User: The target is a PucR C-terminal helix-turn-helix domain-containing protein from Actinomycetes.

Target sequence: MPARSALVARIVRPLAEAGGGELLRTATAYLDGGRNLEATARVLFVHPNTVRYRLGRIAVLTGYDLGDPHDADTVHLAIRLGRLAEAGISGTASVARS

Starting nanobody: QVQLVESGGGLVQAGGSLRLSCAASGYTSSIYMIGWFRQAPGKEREGVAAMDLDSSSTLYADSVKGRFTISRDKGKNTVYLQMDSLKPEDTATYYCAALSKSDPEGFFRHWGQGTQVTVSS

This is the structural model for those sequences.
């Protein structure tokens, strides 16, 4: 199995399935928004403590700690690749999977 | 200062069960989540299960859903991991870890020393 497909399946699928996708939305907003707790809470219309709990759950569910820059980069890449796959785009991500 | 101590590990045959305990002591009033992680030799550490201590909400990795159950004692900072239908691939050192309000968000800073679980085929 290609490493990129395994990474997306290992990271994106569990986040998308948990809590009706709330963990994936939170990780996406957090990483796209520069890893800022208060800004993420504002974008999602939740209390900052809700974001804190979700970040902890993301760490447990994926094994990646978004407070670590390398882990954050890995999760961010997986999310971007998952978006391309859902959009049906056949560019670089489709080539990597084939 | 928070201290975590795991216990309950051991050797068990495939299909068997074990119950791990994570006892938290020290300044435990700031802890809001306790999680279980595991690491097998030569592999990356992975998350297993967690509990939000305020709501008692739980979370499980896909690989253990339906087989493992996290629970806690009321009024105590002891969290349990009931592991049923164990498989050889569950063999690992199991660690409990805590999130505290004094730590950065999503960052487990308080870890136990680990307890070994070995599942023989």
């Amino acid at each position: 199995m290609p490493a990129r497909s395994a990474l997306v399946a290992r990271i994106v699928r569990p986040l998308a399935e948990a809590g009706g996708g709330e963990l994936l939305r939170t990780a996406t907003a957090y990483l796209d928004g520069g890893r800022n707790l208060e800004a993420t809470a504002r974008v999602l219309f939740v209390h900052p403590n809700t974001v804190r709990y979700r970040l902890g759950r993301i760490a447990v569910l994926t094994g990646y700690d978004l407070g670590d820059p390398h882990d954050a980069d890995t999760v961010h890449l997986a999310i971007r690749l998952g978006r391309l796959a859902e959009a049906g785009i056949s560019g670089t991500a489709s080539v990597a999977r084939s | 200062q928070v201290q975590l101590v795991e216990s309950g590990g051991g050797l068990v045959q495939a299909g068997g069960s074990l119950r791990l305990s994570c006892a938290a002591s020290g300044y435990t009033s700031s802890i809001y989540m306790i999680g279980w992680f595991r690491q097998a030799p030569g592999k990356e550490r992975e998350g297993v299960a967690a509990m939000d201590l305020d709501s008692s909400s739980t979370l499980y990795a896909d690989s253990v859903k339906g087989r493992f159950t996290i629970s806690r004692d009321k009024g105590k900072n002891t969290v349990y991991l009931q592991m049923d239908s164990l498989k050889p691939e569950d063999t690992a050192t199991y660690y409990c870890a805590a999130l505290s309000k004094s730590d950065p968000e999503g960052f487990f800073r308080h870890w136990g020393q680990g307890t070994q679980v070995t599942v023989s085929s």

Model: All structures and mutation effects here come from computational predictions, not measurements.

User: Numbering sequentially along each chain, what does M33S/S57G/S100H do to the nanobody?

Model: It is predicted to bind far more weakly, so the start remains the running best. Binder M33 originally rests against target Y53 and G56, while S57 and S100 contribute little contact. The variant cannot be placed reliably. Lost methionine packing is a plausible cause, though it is not tested alone.

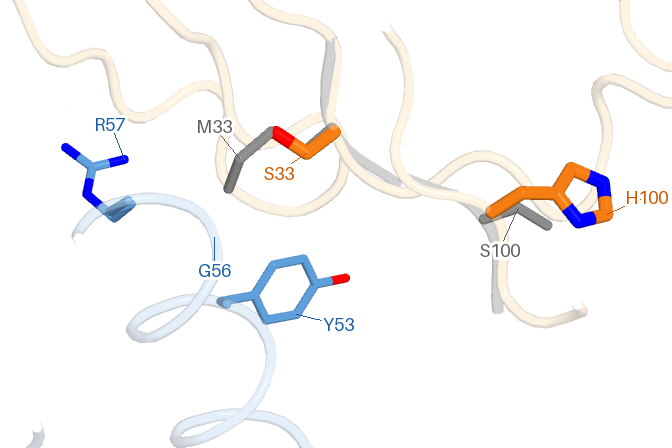
M33S and S100H are overlaid on the earlier pose near target Y53, G56 and R57, with old side chains gray, new ones orange and target residues blue. Throughout, dashed lines are the polar contacts of just the one model drawn; the discussion ignores those that don't recur across predictions.

User: What about Y32A/K101Q/G106N?

Model: Predicted binding is greatly reduced, with no dependable pose. Alanine removes the binder ring that lies against target Y53, and asparagine may crowd the spot where binder G106 skims target R52, L55 and G56. K101 has no stable contact to lose.

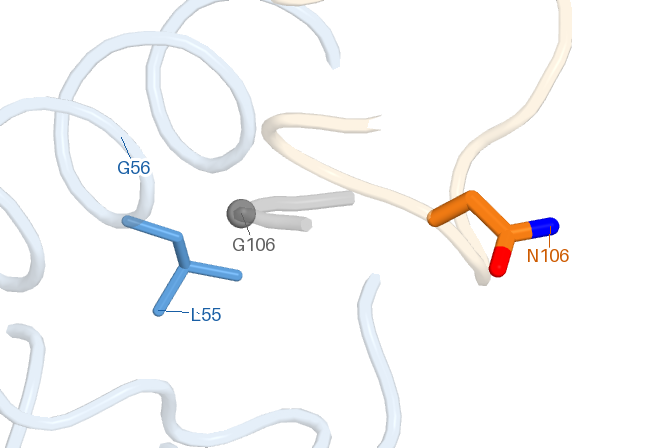
G106N is overlaid on the earlier pose beside target L55 and G56.

User: And A50G/K101T?

Model: This ranks higher and becomes the running best. In CDR2, A50 sits against target V60, which glycine only grazes, and binder position 101 has no lasting contact before or after. The contacts do not explain the gain.

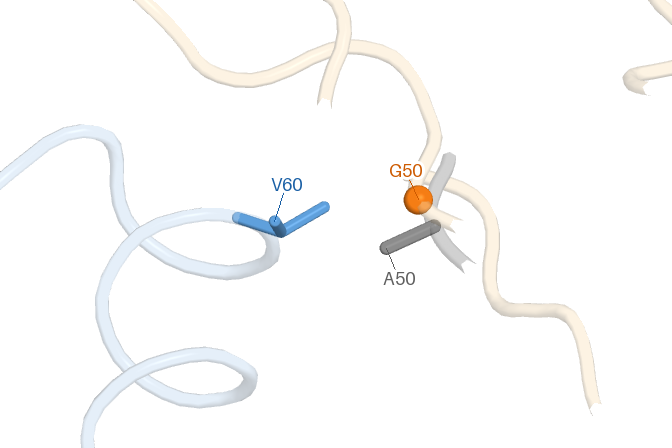
A50G is shown beside target V60.

User: How does L59N/P104T/F107L fare?

Model: It ranks far lower, and its placement is uncertain. In the running best, binder L59 lies against target R57, V60 and L61, P104 has a backbone hydrogen bond to target R52, and F107 nestles against target L55 and loop residues D65 to G67. A polar asparagine and a smaller leucine may weaken both packing patches.

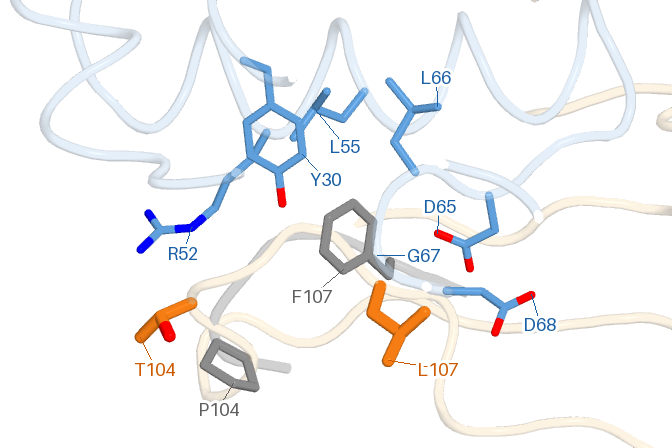
F107L and P104T are shown with target Y30, R52, L55 and D65 to D68.

User: What happens with S57E/P104W/F108Y?

Model: Predicted binding is improved, and these mutations join A50G/K101T in the running best. Binder E57 forms a salt bridge with target R57, which serine hardly reached. In CDR3, W104 keeps the backbone hydrogen bond to target R52 and adds packing against N49 and R52. Binder Y108 still lies against target G56 and A59, trading contact with V60 for a hydrogen bond to the G56 backbone and a backbone hydrogen bond with D65. Charge pairing, a broader ring and an added hydroxyl could each contribute.

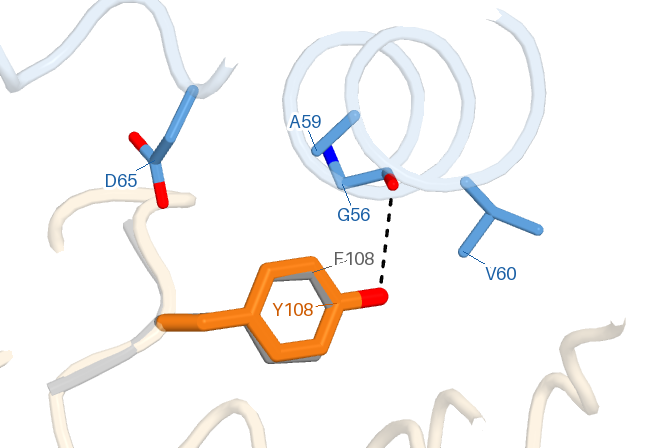
F108Y is shown with target G56, A59, V60 and D65.

User: What does Y32K/W104S do?

Model: It is predicted to be strongly deleterious. Binder Y32 and W104 cover target Y53, N49 and R52, whereas neither replacement holds a contact. Binder Y108 also loses its bond to target D65, although M33 gains packing against target Y53. This helical surface seems to favor broad rings.

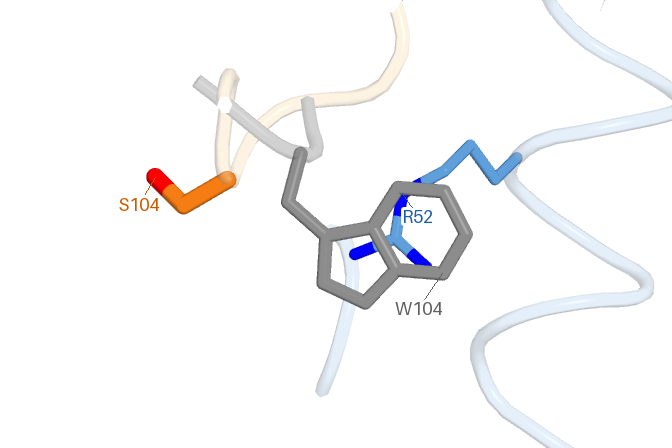
W104S is shown near target R52, with the old binder overlaid on the new pose.

User: And W104T/Y108F?

Model: The variant is predicted to bind more weakly. Threonine merely brushes target L37 and R52, giving up tryptophan's packing and backbone bond. Phenylalanine lies against target G56, A59 and V60 but lacks both of tyrosine's hydrogen bonds. Either loss could matter, and W104 and Y108 stay.

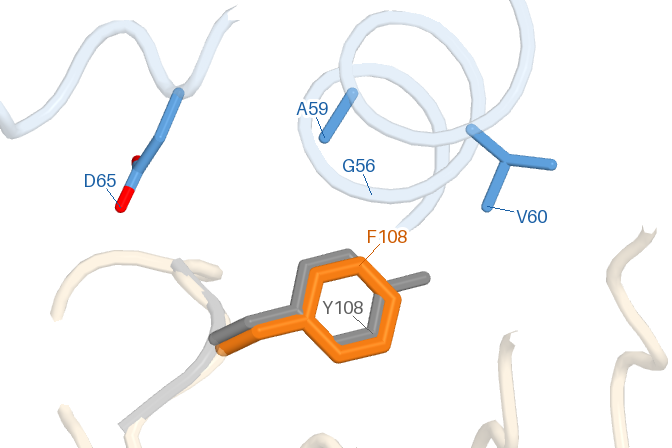
Y108F is shown among target G56, A59, V60 and D65.

User: How about G50A/F107L/Y108F?

Model: Predicted binding is sharply reduced, and no reliable complex emerges. Two mutations restore starting residues, which casts suspicion on F107L without isolating it. Binder F107 now spans target Y30, L55 and D65 to G67, a surface leucine may be too small to cover.

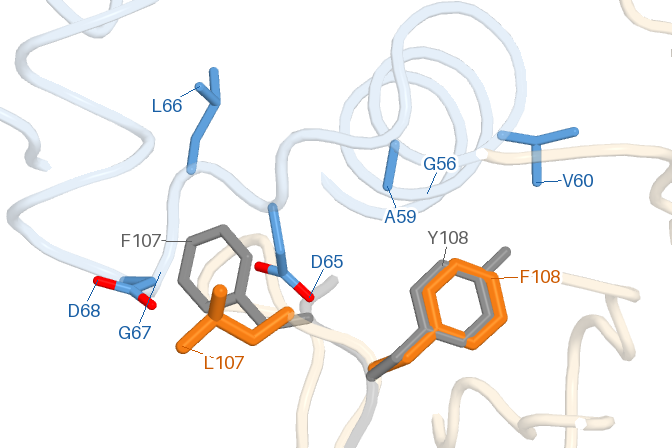
F107L and Y108F are overlaid on the earlier pose near target G56, A59, V60 and D65 to D68.

User: What is the effect of Y32R/E57D?

Model: It ranks far lower. Arginine still lies against target Y53, but aspartate loses the salt bridge to target R57 and only grazes Y53. Binder D54 also loses its hydrogen bond to that tyrosine. Aspartate keeps glutamate's charge but is one carbon shorter, so reach may matter here.

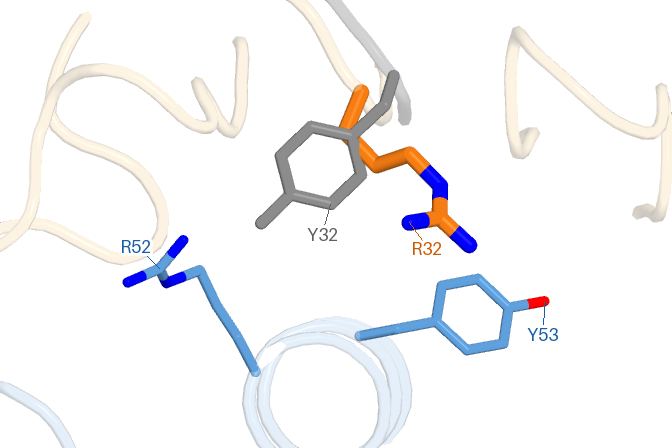
Y32R is shown beside target R52 and Y53.

User: And L59G/L99P/F107Y?

Model: This is predicted to be very harmful, leaving the pose unresolved. Glycine removes the side chain covering target R57, V60 and L61. Binder L99 has only glancing contacts, but proline could distort CDR3, and the hydroxyl of Y107 may not fit against the target loop.

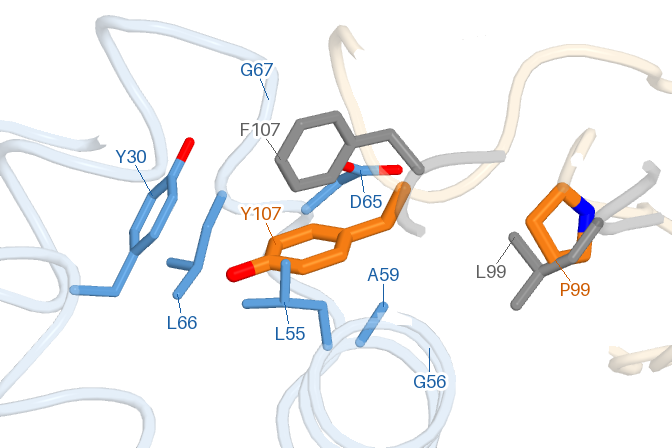
F107Y and L99P are overlaid on the earlier pose near target Y30, L55, G56 and D65 to G67.

User: What about W104D/G106F/Y108N?

Model: It is predicted to bind much more weakly, with no trustworthy placement. Binder G106 shares a backbone-to-backbone hydrogen bond with target G56, a close approach that phenylalanine could obstruct. The variant also strips away the rings lying against target R52 and A59.

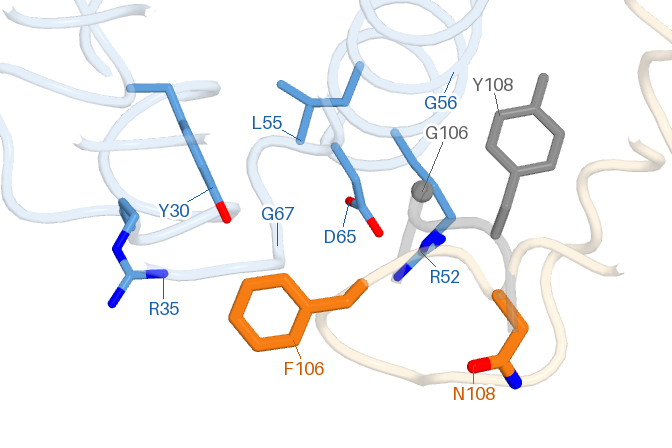
Y108N and G106F are shown with target residues including R52, L55, G56 and D65.

User: How does D54E/L99Y compare?

Model: It ranks far below the running best, and its contacts cannot be assigned. Lengthening binder D54 may misalign its hydrogen bond to target Y53, while tyrosine may be too bulky where L99 skims target R52 and G56.

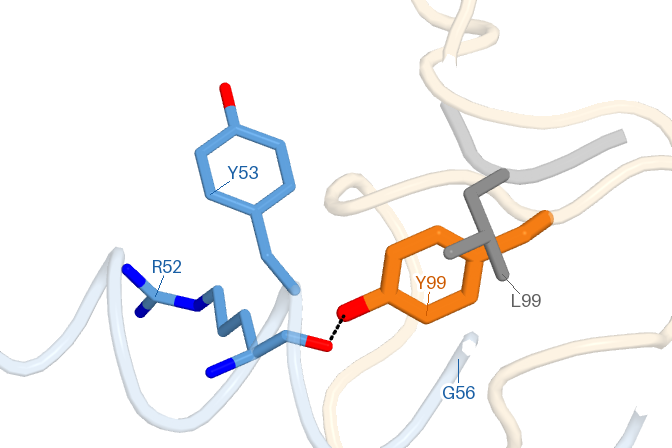
L99Y is shown near target R52, Y53 and G56.

User: And D54V/E105F?

Model: Predicted binding is greatly reduced, without a settled pose. Valine's side chain cannot hydrogen bond to target Y53. Binder E105 only brushes target L37, R52 and L55, so its contacts say little about that mutation's share.

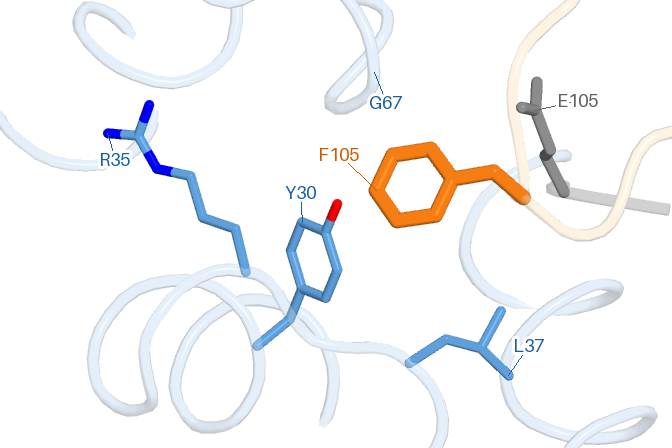
E105F is shown with target Y30, R35, L37 and G67.

User: What does D52Y/W104P do?

Model: The pair is predicted to be strongly deleterious, and the binding geometry becomes uncertain. Binder D52 lies against target Y53 and forms a salt bridge with target R57, which neutral tyrosine cannot replace. Returning to proline probably also sacrifices tryptophan's extra packing.

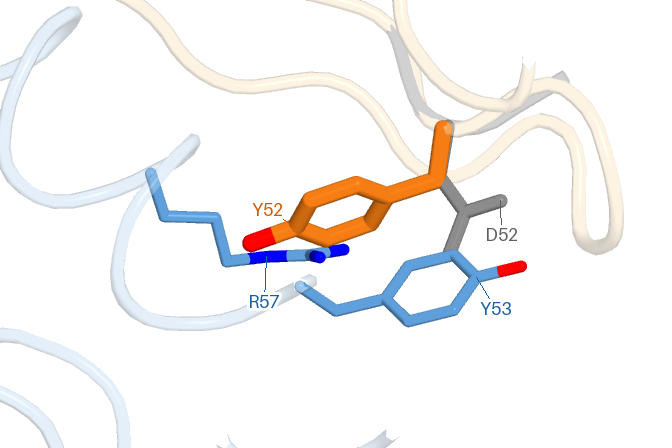
D52Y is overlaid on the earlier pose beside target Y53 and R57.

User: How about L99W/E105M/G106R?

Model: It ranks much lower and cannot be positioned with confidence. Binder L99 and E105 touch the target only lightly, but G106 bonds to the backbone of target G56. Tryptophan and arginine may add more bulk than fits against this helix.

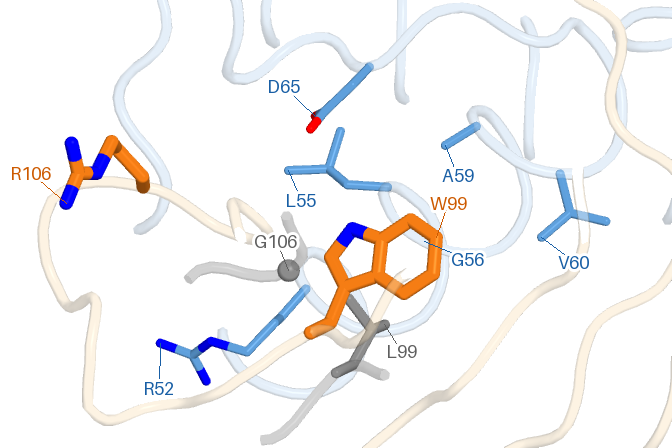
L99W and G106R are shown with target R52, L55, G56, A59, V60 and D65.

User: And L59I/Y108K?

Model: This variant is predicted to bind far more weakly, with no clear pose. Isoleucine stays hydrophobic but branches earlier, which may alter the fit against target V60 and L61. Lysine puts a flexible, charged chain where a ring met target G56 and A59. Their effects cannot be separated.

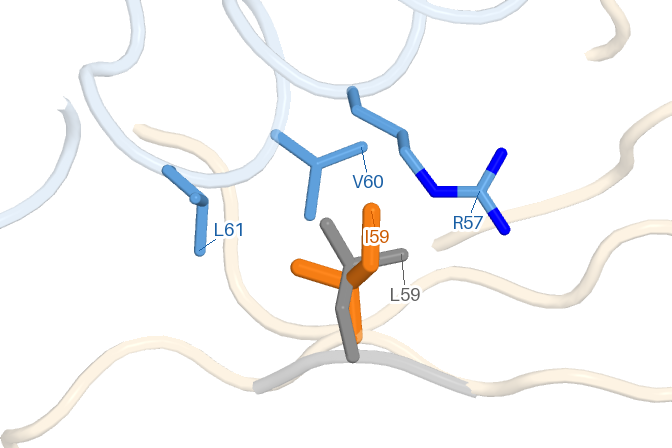
L59I is overlaid on the earlier pose near target R57, V60 and L61.

User: What happens with W104G/F107M/R109K?

Model: Predicted binding is sharply reduced. Glycine loses tryptophan's contacts, and methionine meets target D65, G67 and D68 but no longer packs against Y30, L55 or L66. Lysine drops a faint contact with target G67. New packing by binder Y32 on target R52, and by binder D54 on target Y53, apparently cannot compensate.

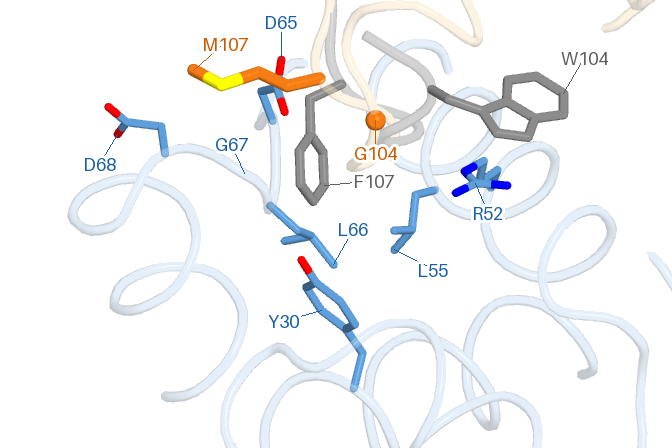
F107M and W104G are shown with target Y30, R52, L55 and D65 to D68.

User: What about Y32H/F107G?

Model: It is predicted to be very harmful, and no reliable arrangement is found. Histidine offers target Y53 a smaller ring, while glycine removes the side chain linking target Y30 and L55 with the loop. Lost packing is the likely explanation.

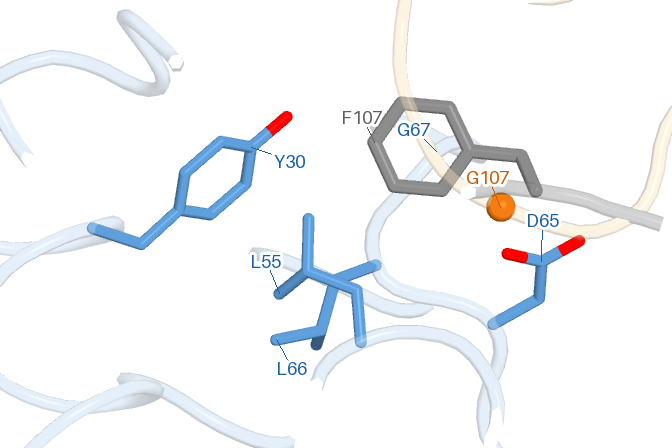
F107G is shown with target Y30, L55 and D65 to G67.

User: Which design is best overall?

Model: The one carrying A50G/S57E/K101T/P104W/F108Y, which ranks far higher than the start and has a confidently predicted interface.

Its sequence: QVQLVESGGGLVQAGGSLRLSCAASGYTSSIYMIGWFRQAPGKEREGVAGMDLDSSETLYADSVKGRFTISRDKGKNTVYLQMDSLKPEDTATYYCAALSTSDWEGFYRHWGQGTQVTVSS

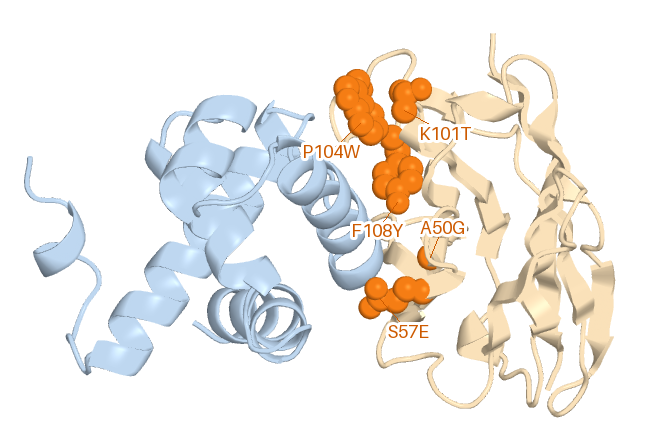
The whole complex shows the target in pale blue and the binder in pale orange, with side chains that differ from the start as orange spheres.

User: What does this target want from a binder?

Model: The predictions favor an aromatic CDR3: W104 against target N49 and R52, F107 between target Y30, L55 and the D65 to G67 loop, and Y108 hydrogen bonding with target G56 and D65. Among these rings, G106 appears to let the two backbones meet.

In CDR2, they favor acids of suitable length, with binder D52 and E57 pairing with target R57 and binder D54 bonding to target Y53. Binder Y32 adds a ring against that tyrosine, and binder F37 and L59 give target V60 hydrophobic cover.

Every variant changes several residues, so these individual preferences are inferences. Together, the predictions argue against shrinking the contacting rings, adding bulk at binder positions 99 and 106, replacing L59, or changing the charge or reach of the CDR2 acids, even with seemingly conservative mutations.